A nanobody against the BolA-like protein of Eutreptiella gymnastica

An arginine on one helix of the Eutreptiella gymnastica BolA-like protein meets two aromatic rings and a glutamate from our starting binder, a 126-residue nanobody. Beside that helix runs a β-strand with backbone groups available for pairing. Every structure and binding outcome here is computed, not measured.

Target sequence: MATTAELIDRMGDENTFKVMFQEKLEAKHVEVANQSGACTGMKLDVLVVSDLFEGKKVIDRQRMVNAVVADQLADGTIHALTIKTKTVEQWEKMQAEKSS

Starting nanobody: QVQLQESGGGLVQAGGSLRLSCAASGSISSNYTIGWYRQAPGKEREFVAGISSGGSTEYADSVKGRFTISRDNAKNTVYLQMNSLKPEDTAVYYCAVSDYDPDIPLDDDAEITFYWGQGTQVTVSS

Predicted structure:
Amino acid sequence: MATTAELIDRMGDENTFKVMFQEKLEAKHVEVANQSGACTGMKLDVLVVSDLFEGKKVIDRQRMVNAVVADQLADGTIHALTIKTKTVEQWEKMQAEKSS
Amino acid sequence: QVQLQESGGGLVQAGGSLRLSCAASGSISSNYTIGWYRQAPGKEREFVAGISSGGSTEYADSVKGRFTISRDNAKNTVYLQMNSLKPEDTAVYYCAVSDYDPDIPLDDDAEITFYWGQGTQVTVSS
Repeated sequence: MATTAELIDRMGDENTFKVMFQEKLEAKHVEVANQSGACTGMKLDVLVVSDLFEGKKVIDRQRMVNAVVADQLADGTIHALTIKTKTVEQWEKMQAEKSS
Repeated sequence: QVQLQESGGGLVQAGGSLRLSCAASGSISSNYTIGWYRQAPGKEREFVAGISSGGSTEYADSVKGRFTISRDNAKNTVYLQMNSLKPEDTAVYYCAVSDYDPDIPLDDDAEITFYWGQGTQVTVSS
């Protein structure tokens, strides 16, 4: 059961990681959700939108995202990471389709 | 809910060999890939080798011909045989489990979850 202080810490963690992904991957858009529910290590769900993914296999894009948080993976802060990646072109097409 | 236990790291002279092990337990689907990654100080974590549940293997160019990945499905254990080790192979080696299946075509909307181990140090002295 999360206290108010713990909820504020989660929101700060999500923002911190969002900035890290934005800077390291030159991302146009990032969504980070801390899905941890208990006393275990952090489980993050991440969407990253970047031109750096153009021409790369999905698994290689996933590896690029993992590399950004390598220190947090090494010290156990992040236990699991669920990753979705898109190019900017893919993202813009999806946003245009939602608006029509 | 997935636990990973790496072992087999250590100090070895250049030209030597080590065998790393990664035992996976917990709620793991039958369609999973186990891979090895490494990270040297001040560098990004890089892919080394991976093996699917069906036995398909993949290697980084820097280790082809020197490293061999294998798995023992009865033990849910994956091994990395590292031969002809070089000082540049010095790193912490991490095991990772993912729900990636290389036999299924991936689209750009693919969503992959990784579970990571704690790492095992490999030091290759000249």

Numbering is sequential along each chain, not by an antibody scheme. The arginine is target R63, which lies against framework Y37 and F47 and forms a salt bridge with E58 of CDR2. The binder's long CDR3 loop, where all the substitutions below fall, follows the target strand from A80 to K86 and reaches the helix at V58, I59 and Q62. Each mutant is built on, and compared with, the best design so far, the incumbent.

1. The mutant with Y100L and F114N is flagged as down in predicted affinity. In the incumbent, Y100 rests on target I59, while F114 lies against target Q62 and I83 and makes a backbone hydrogen bond to target L81. The mutant has no reliable pose, so its contacts cannot be read. Losing two rings plausibly costs nonpolar contact, but we cannot apportion the blame. The starting design stays.

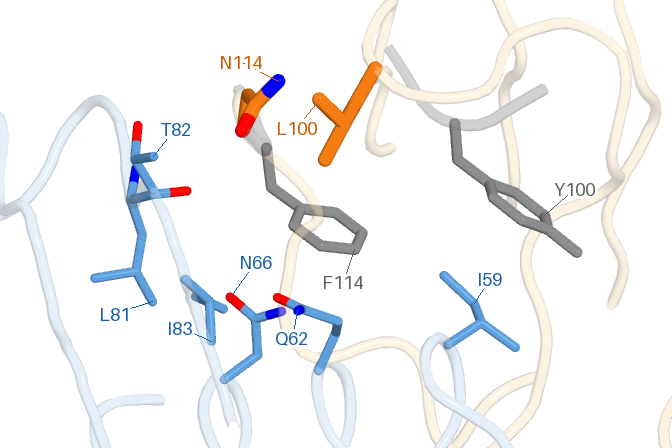
Y100L and F114N, laid onto the earlier pose near target I59, Q62, L81 and I83, with old side chains gray, new ones orange and target residues blue. In every panel, a dashed line is a polar contact in that particular model; the text goes by what most predictions agree on, which may be fewer bonds.

2. In a word, the prediction for E111I is neutral. The glutamate touches target T82, and the isoleucine touches K84, two places along the same strand. One contact replaces another, which suggests that the negative charge contributes little here. The substitution is not kept.

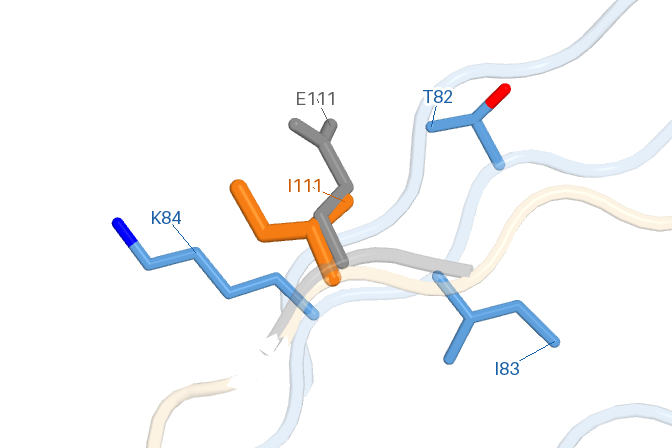
E111I beside target T82, I83 and K84.

3. I112Y with F114M appears detrimental to predicted binding. Like F114, I112 leans on target Q62 and pairs with the strand, in its case through the backbone of target I83. The mutant cannot be placed with confidence. Tyrosine may crowd the space, or flexible methionine may fill it less well than a ring. Neither is retained.

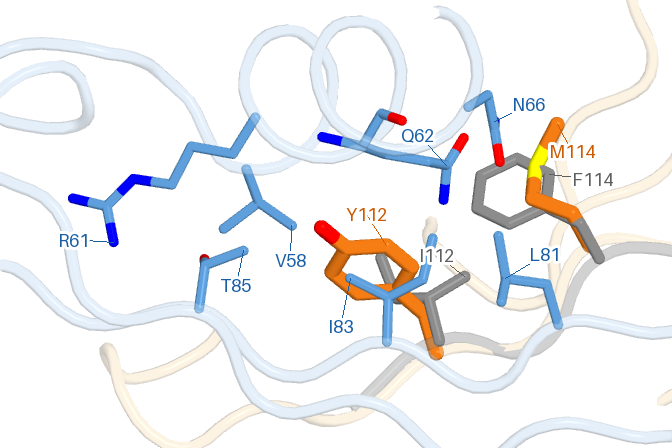
I112Y and F114M near target Q62, L81 and I83.

4. Carrying T113H, the binder is predicted to improve on the incumbent. Threonine sits against target T82 and hydrogen-bonds to it, whereas histidine has no persistent contact with the target. The contacts do not explain this gain. T113H joins the incumbent.

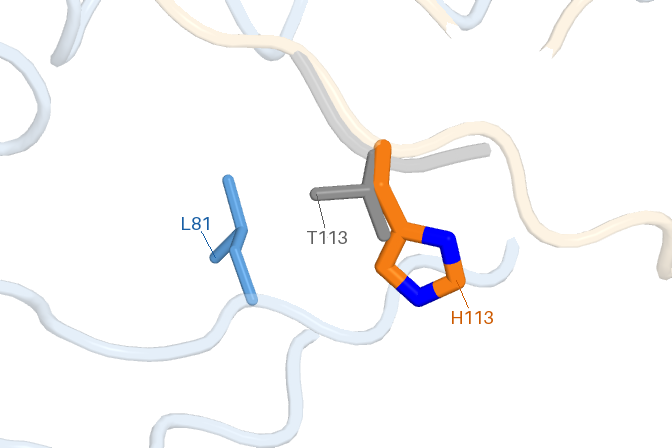
T113H near target L81, with the old binder laid onto the new pose.

5. The mutant with A110G and F114W is flagged as sharply up in predicted affinity. The incumbent now sits differently from the starting design: the backbone of A110 hydrogen-bonds to target Q62, and F114 touches only the helix, at Q62, R63 and N66. In the mutant, G110 merely grazes target Q62, I83 and K84. W114, however, spans helix and strand, contacting target I59, Q62, N66 and I83, hydrogen-bonding to Q62 and restoring the backbone bond to L81. Binder I112 also regains its pairing with target I83, H113 settles on target T82, and framework Y94 returns to target A74. A broad indole with a hydrogen-bond donor seems well suited to this partly polar groove, though glycine's flexibility may contribute too. Both go forward.

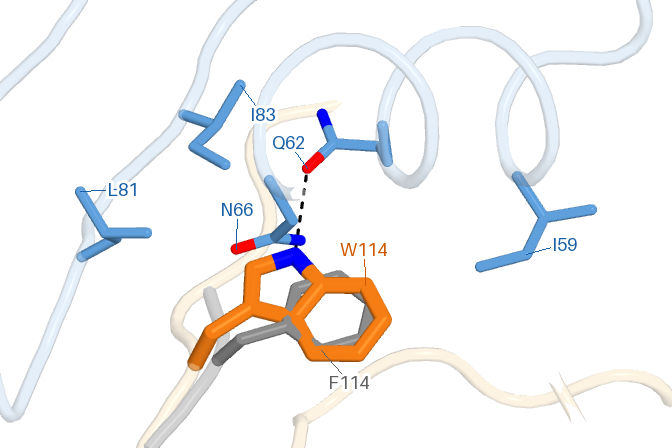
F114W among target I59, Q62, N66, L81 and I83, with the old binder laid onto the new pose.

6. Summed up briefly, the prediction for W114N is much worse. No dependable pose remains. Asparagine can donate a hydrogen bond, but it offers little surface to target I59 and I83, so the likely loss is the bulk that bridges helix and strand. Because this substitution comes alone, it shows that the modelled interface depends heavily on position 114. W114 stays.

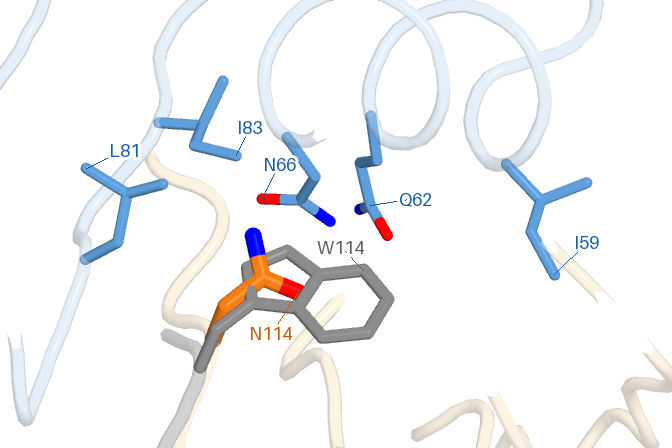
W114N among target I59, Q62, N66, L81 and I83.

7. D109N with W114F appears highly detrimental to predicted binding. D109 forms a salt bridge with target K86, which a neutral amide cannot reproduce, and phenylalanine lacks tryptophan's breadth and its ring NH. The mutant's placement is uncertain. Earlier designs hold a pose with F114, so the lost charge or the changed neighbours may matter as well. Both substitutions are dropped.

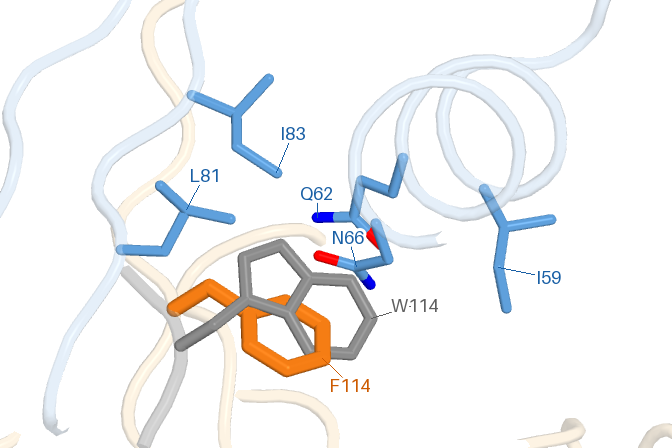
W114F near target I59, Q62, N66, L81 and I83.

8. Carrying Y100D and I112T, the binder is predicted to be severely impaired, and it has no trustworthy pose. Aspartate puts a charge where tyrosine covers target I59, and threonine offers target Q62 less nonpolar surface than isoleucine does. Threonine generally suits β-strands, so it need not break the backbone pairing with target I83. Either change could be responsible, and the incumbent stands.

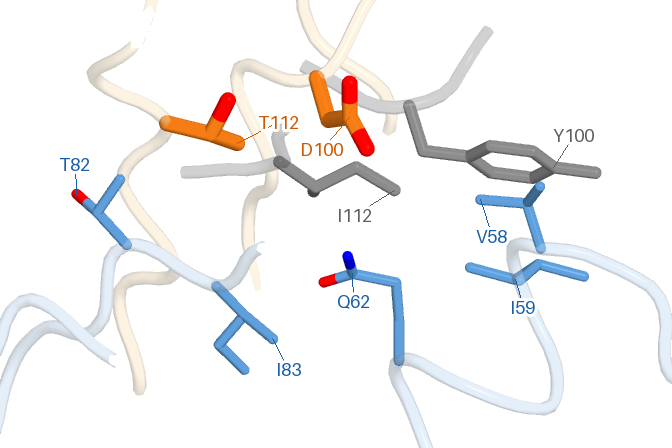
Y100D and I112T, laid onto the earlier pose near target V58, I59, Q62 and I83.

9. The mutant with Y100M and L106M is flagged as down in predicted affinity. M100 keeps the contact with target I59 and adds V58, while position 106 moves from target V58 to K56 and K57. Touching more residues is no guarantee of a better fit: flexible methionines may be costlier to hold in place than the side chains they replace. Neither is kept.

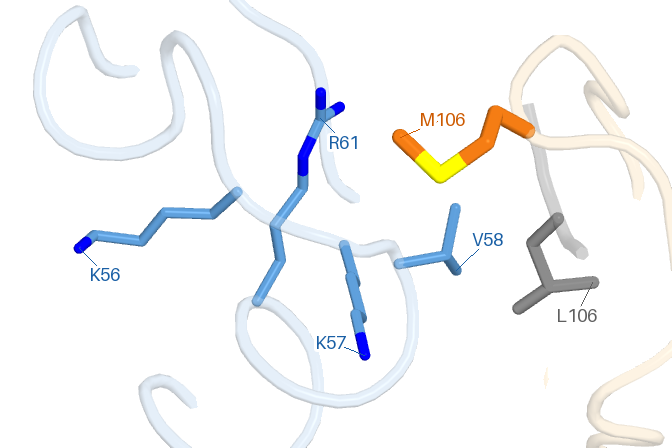
L106M near target K56, K57, V58 and R61, with the old binder laid onto the new pose.

10. The short verdict on Y100W with W114L is much worse predicted binding. No convincing pose emerges. Leucine is nonpolar, but it can neither match the reach of W114 nor hydrogen-bond to target Q62 through its side chain. A larger ring at 100, where tyrosine meets target I59, does not rescue the pair, and its own effect is unknown. The incumbent is unchanged.

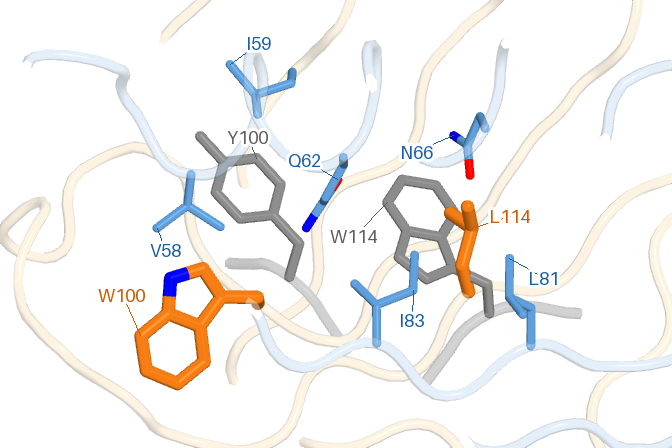
Y100W and W114L near target V58, I59, Q62 and I83.

11. Y100E with D108N appears strongly detrimental to predicted binding. E100 only brushes target I59. D108, which forms a salt bridge with target R61 in the starting design, has no lasting contact in the incumbent, and N108 just skims target V58 and Q90. New contacts from binder L106 to target K57 and from the backbone of binder D107 to target Q90 do not compensate. Weaker cover for I59 is the likelier cause, although it is not isolated. The pair is discarded.

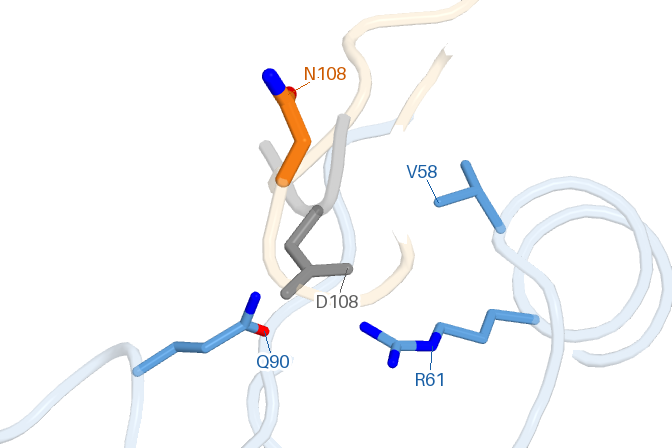
D108N near target V58, R61 and Q90.

12. Carrying D107F, the binder is essentially unchanged in predicted binding. The aspartate has no stable contact, and the phenylalanine makes only a glancing one with target V58. A large nonpolar group presumably earns little unless it has a surface to rest on. D107 stays.

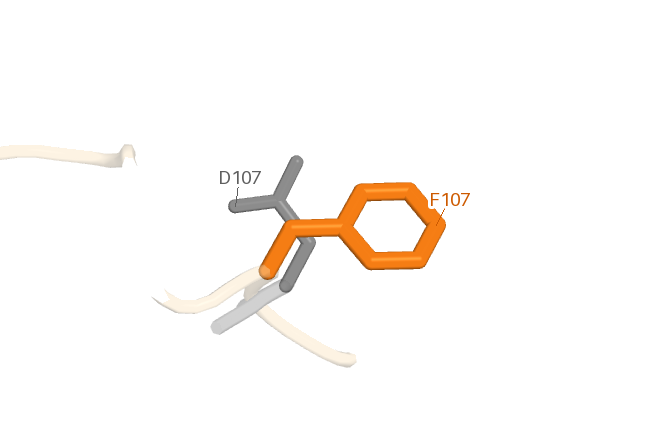
D107F, with no target residue close enough to be drawn.

13. The D107S mutant is flagged as flat in predicted affinity. Serine, like aspartate, makes no consistent contact with the target. With acidic, aromatic and small polar side chains all faring alike, this one probably faces solvent. The incumbent again keeps D107.

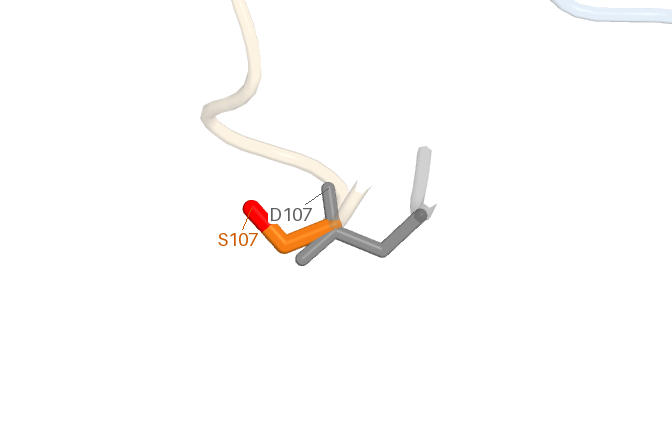
D107S, with no target residue near enough to be shown.

14. Put briefly, the prediction for L106I with W114S is far worse. The binder cannot be positioned reliably. Isoleucine is a modest change to the leucine on target V58, but serine removes nearly all the side chain lying between target I59, Q62, N66 and I83. Given W114N, the serine is the stronger suspect. Neither is adopted.

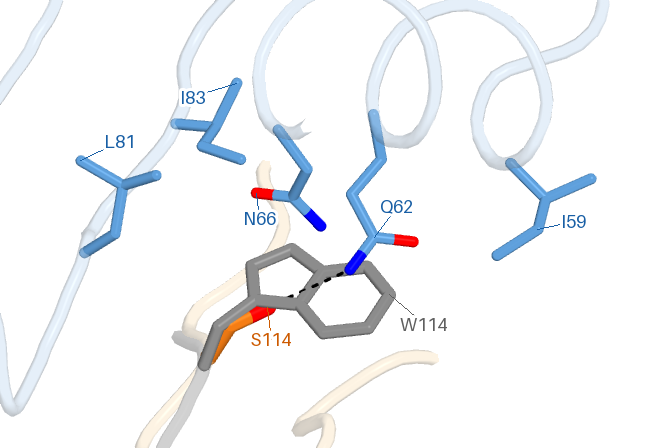
W114S among target I59, Q62, N66, L81 and I83.

15. D108Y with E111P appears beneficial to predicted binding. Y108 lies against target V58, where the aspartate had no regular partner. P111 keeps glutamate's contact with target K84 but gives up T82. Elsewhere, binder I104 reaches target V58, while D109 and the backbone of D107 both engage target Q90. Tyrosine may help cover the nonpolar V58, and proline may stiffen the loop just before it pairs with the strand, but their effects cannot be separated. Both enter the incumbent.

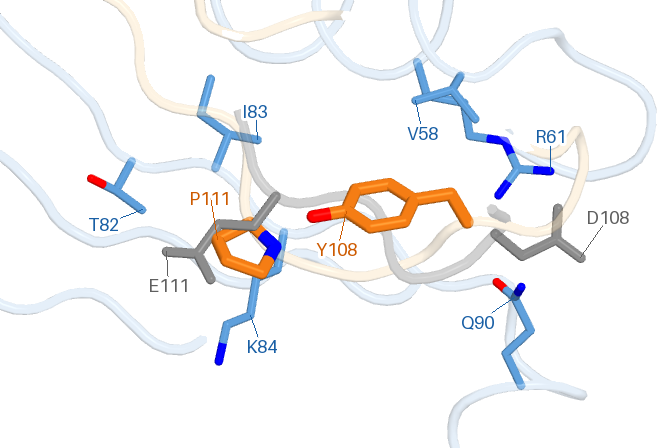
D108Y and E111P near target V58, R61, T82, K84 and Q90.

16. Carrying D109E, the binder is predicted to bind about as well as the incumbent. Glutamate keeps the salt bridge to target K86 and the contact with target Q90, although it no longer packs against K86. The site seems to accept either length of acid. D109 is retained.

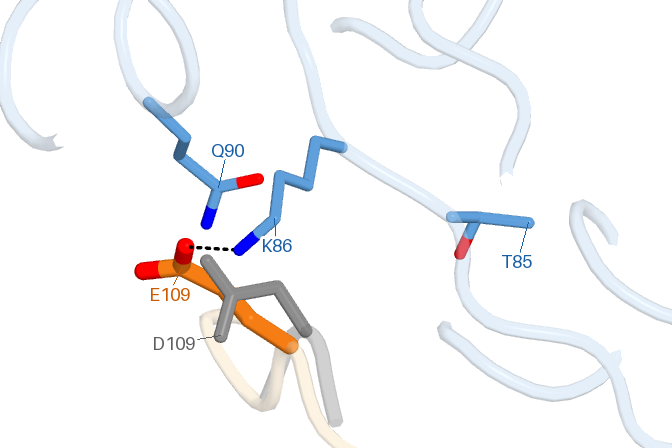
D109E beside target T85, K86 and Q90.

The best design overall is mutant 15, which carries D108Y, A110G, E111P, T113H and F114W. Its modelled interface is confident, and it is predicted to bind far better than the starting nanobody.

Final sequence: QVQLQESGGGLVQAGGSLRLSCAASGSISSNYTIGWYRQAPGKEREFVAGISSGGSTEYADSVKGRFTISRDNAKNTVYLQMNSLKPEDTAVYYCAVSDYDPDIPLDYDGPIHWYWGQGTQVTVSS

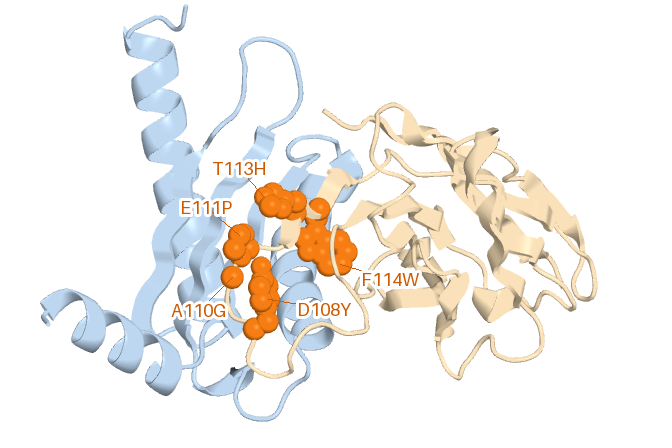
The whole final complex, with the target pale blue, the binder pale orange and side chains that differ from the start as orange spheres.

For this target, the predictions favor a binder that pairs with the strand at target L81 and I83 and fills the groove beside it. Tryptophan at binder 114 has the clearest support, since every mutant that replaces it fares far worse. They also favor keeping I112 against target Q62, Y100 over target I59 and an acid at 109 for target K86, though I112, Y100 and that charge are only ever removed alongside another change. The best design adds Y108 and I104 around target V58, with glycine, proline and histidine at 110, 111 and 113, while the side chain at 107 seems to matter little.

The remaining contacts are untested by substitution: binder Y37, F47 and E58 surround target R63, and binder R45, Y94, Y115 and W116 cover target N66, A70, L73, A74, H79 and A80. What the predictions suggest avoiding is a smaller side chain at 114 and, less certainly, an acid facing target I59 or methionines at 100 and 106 together.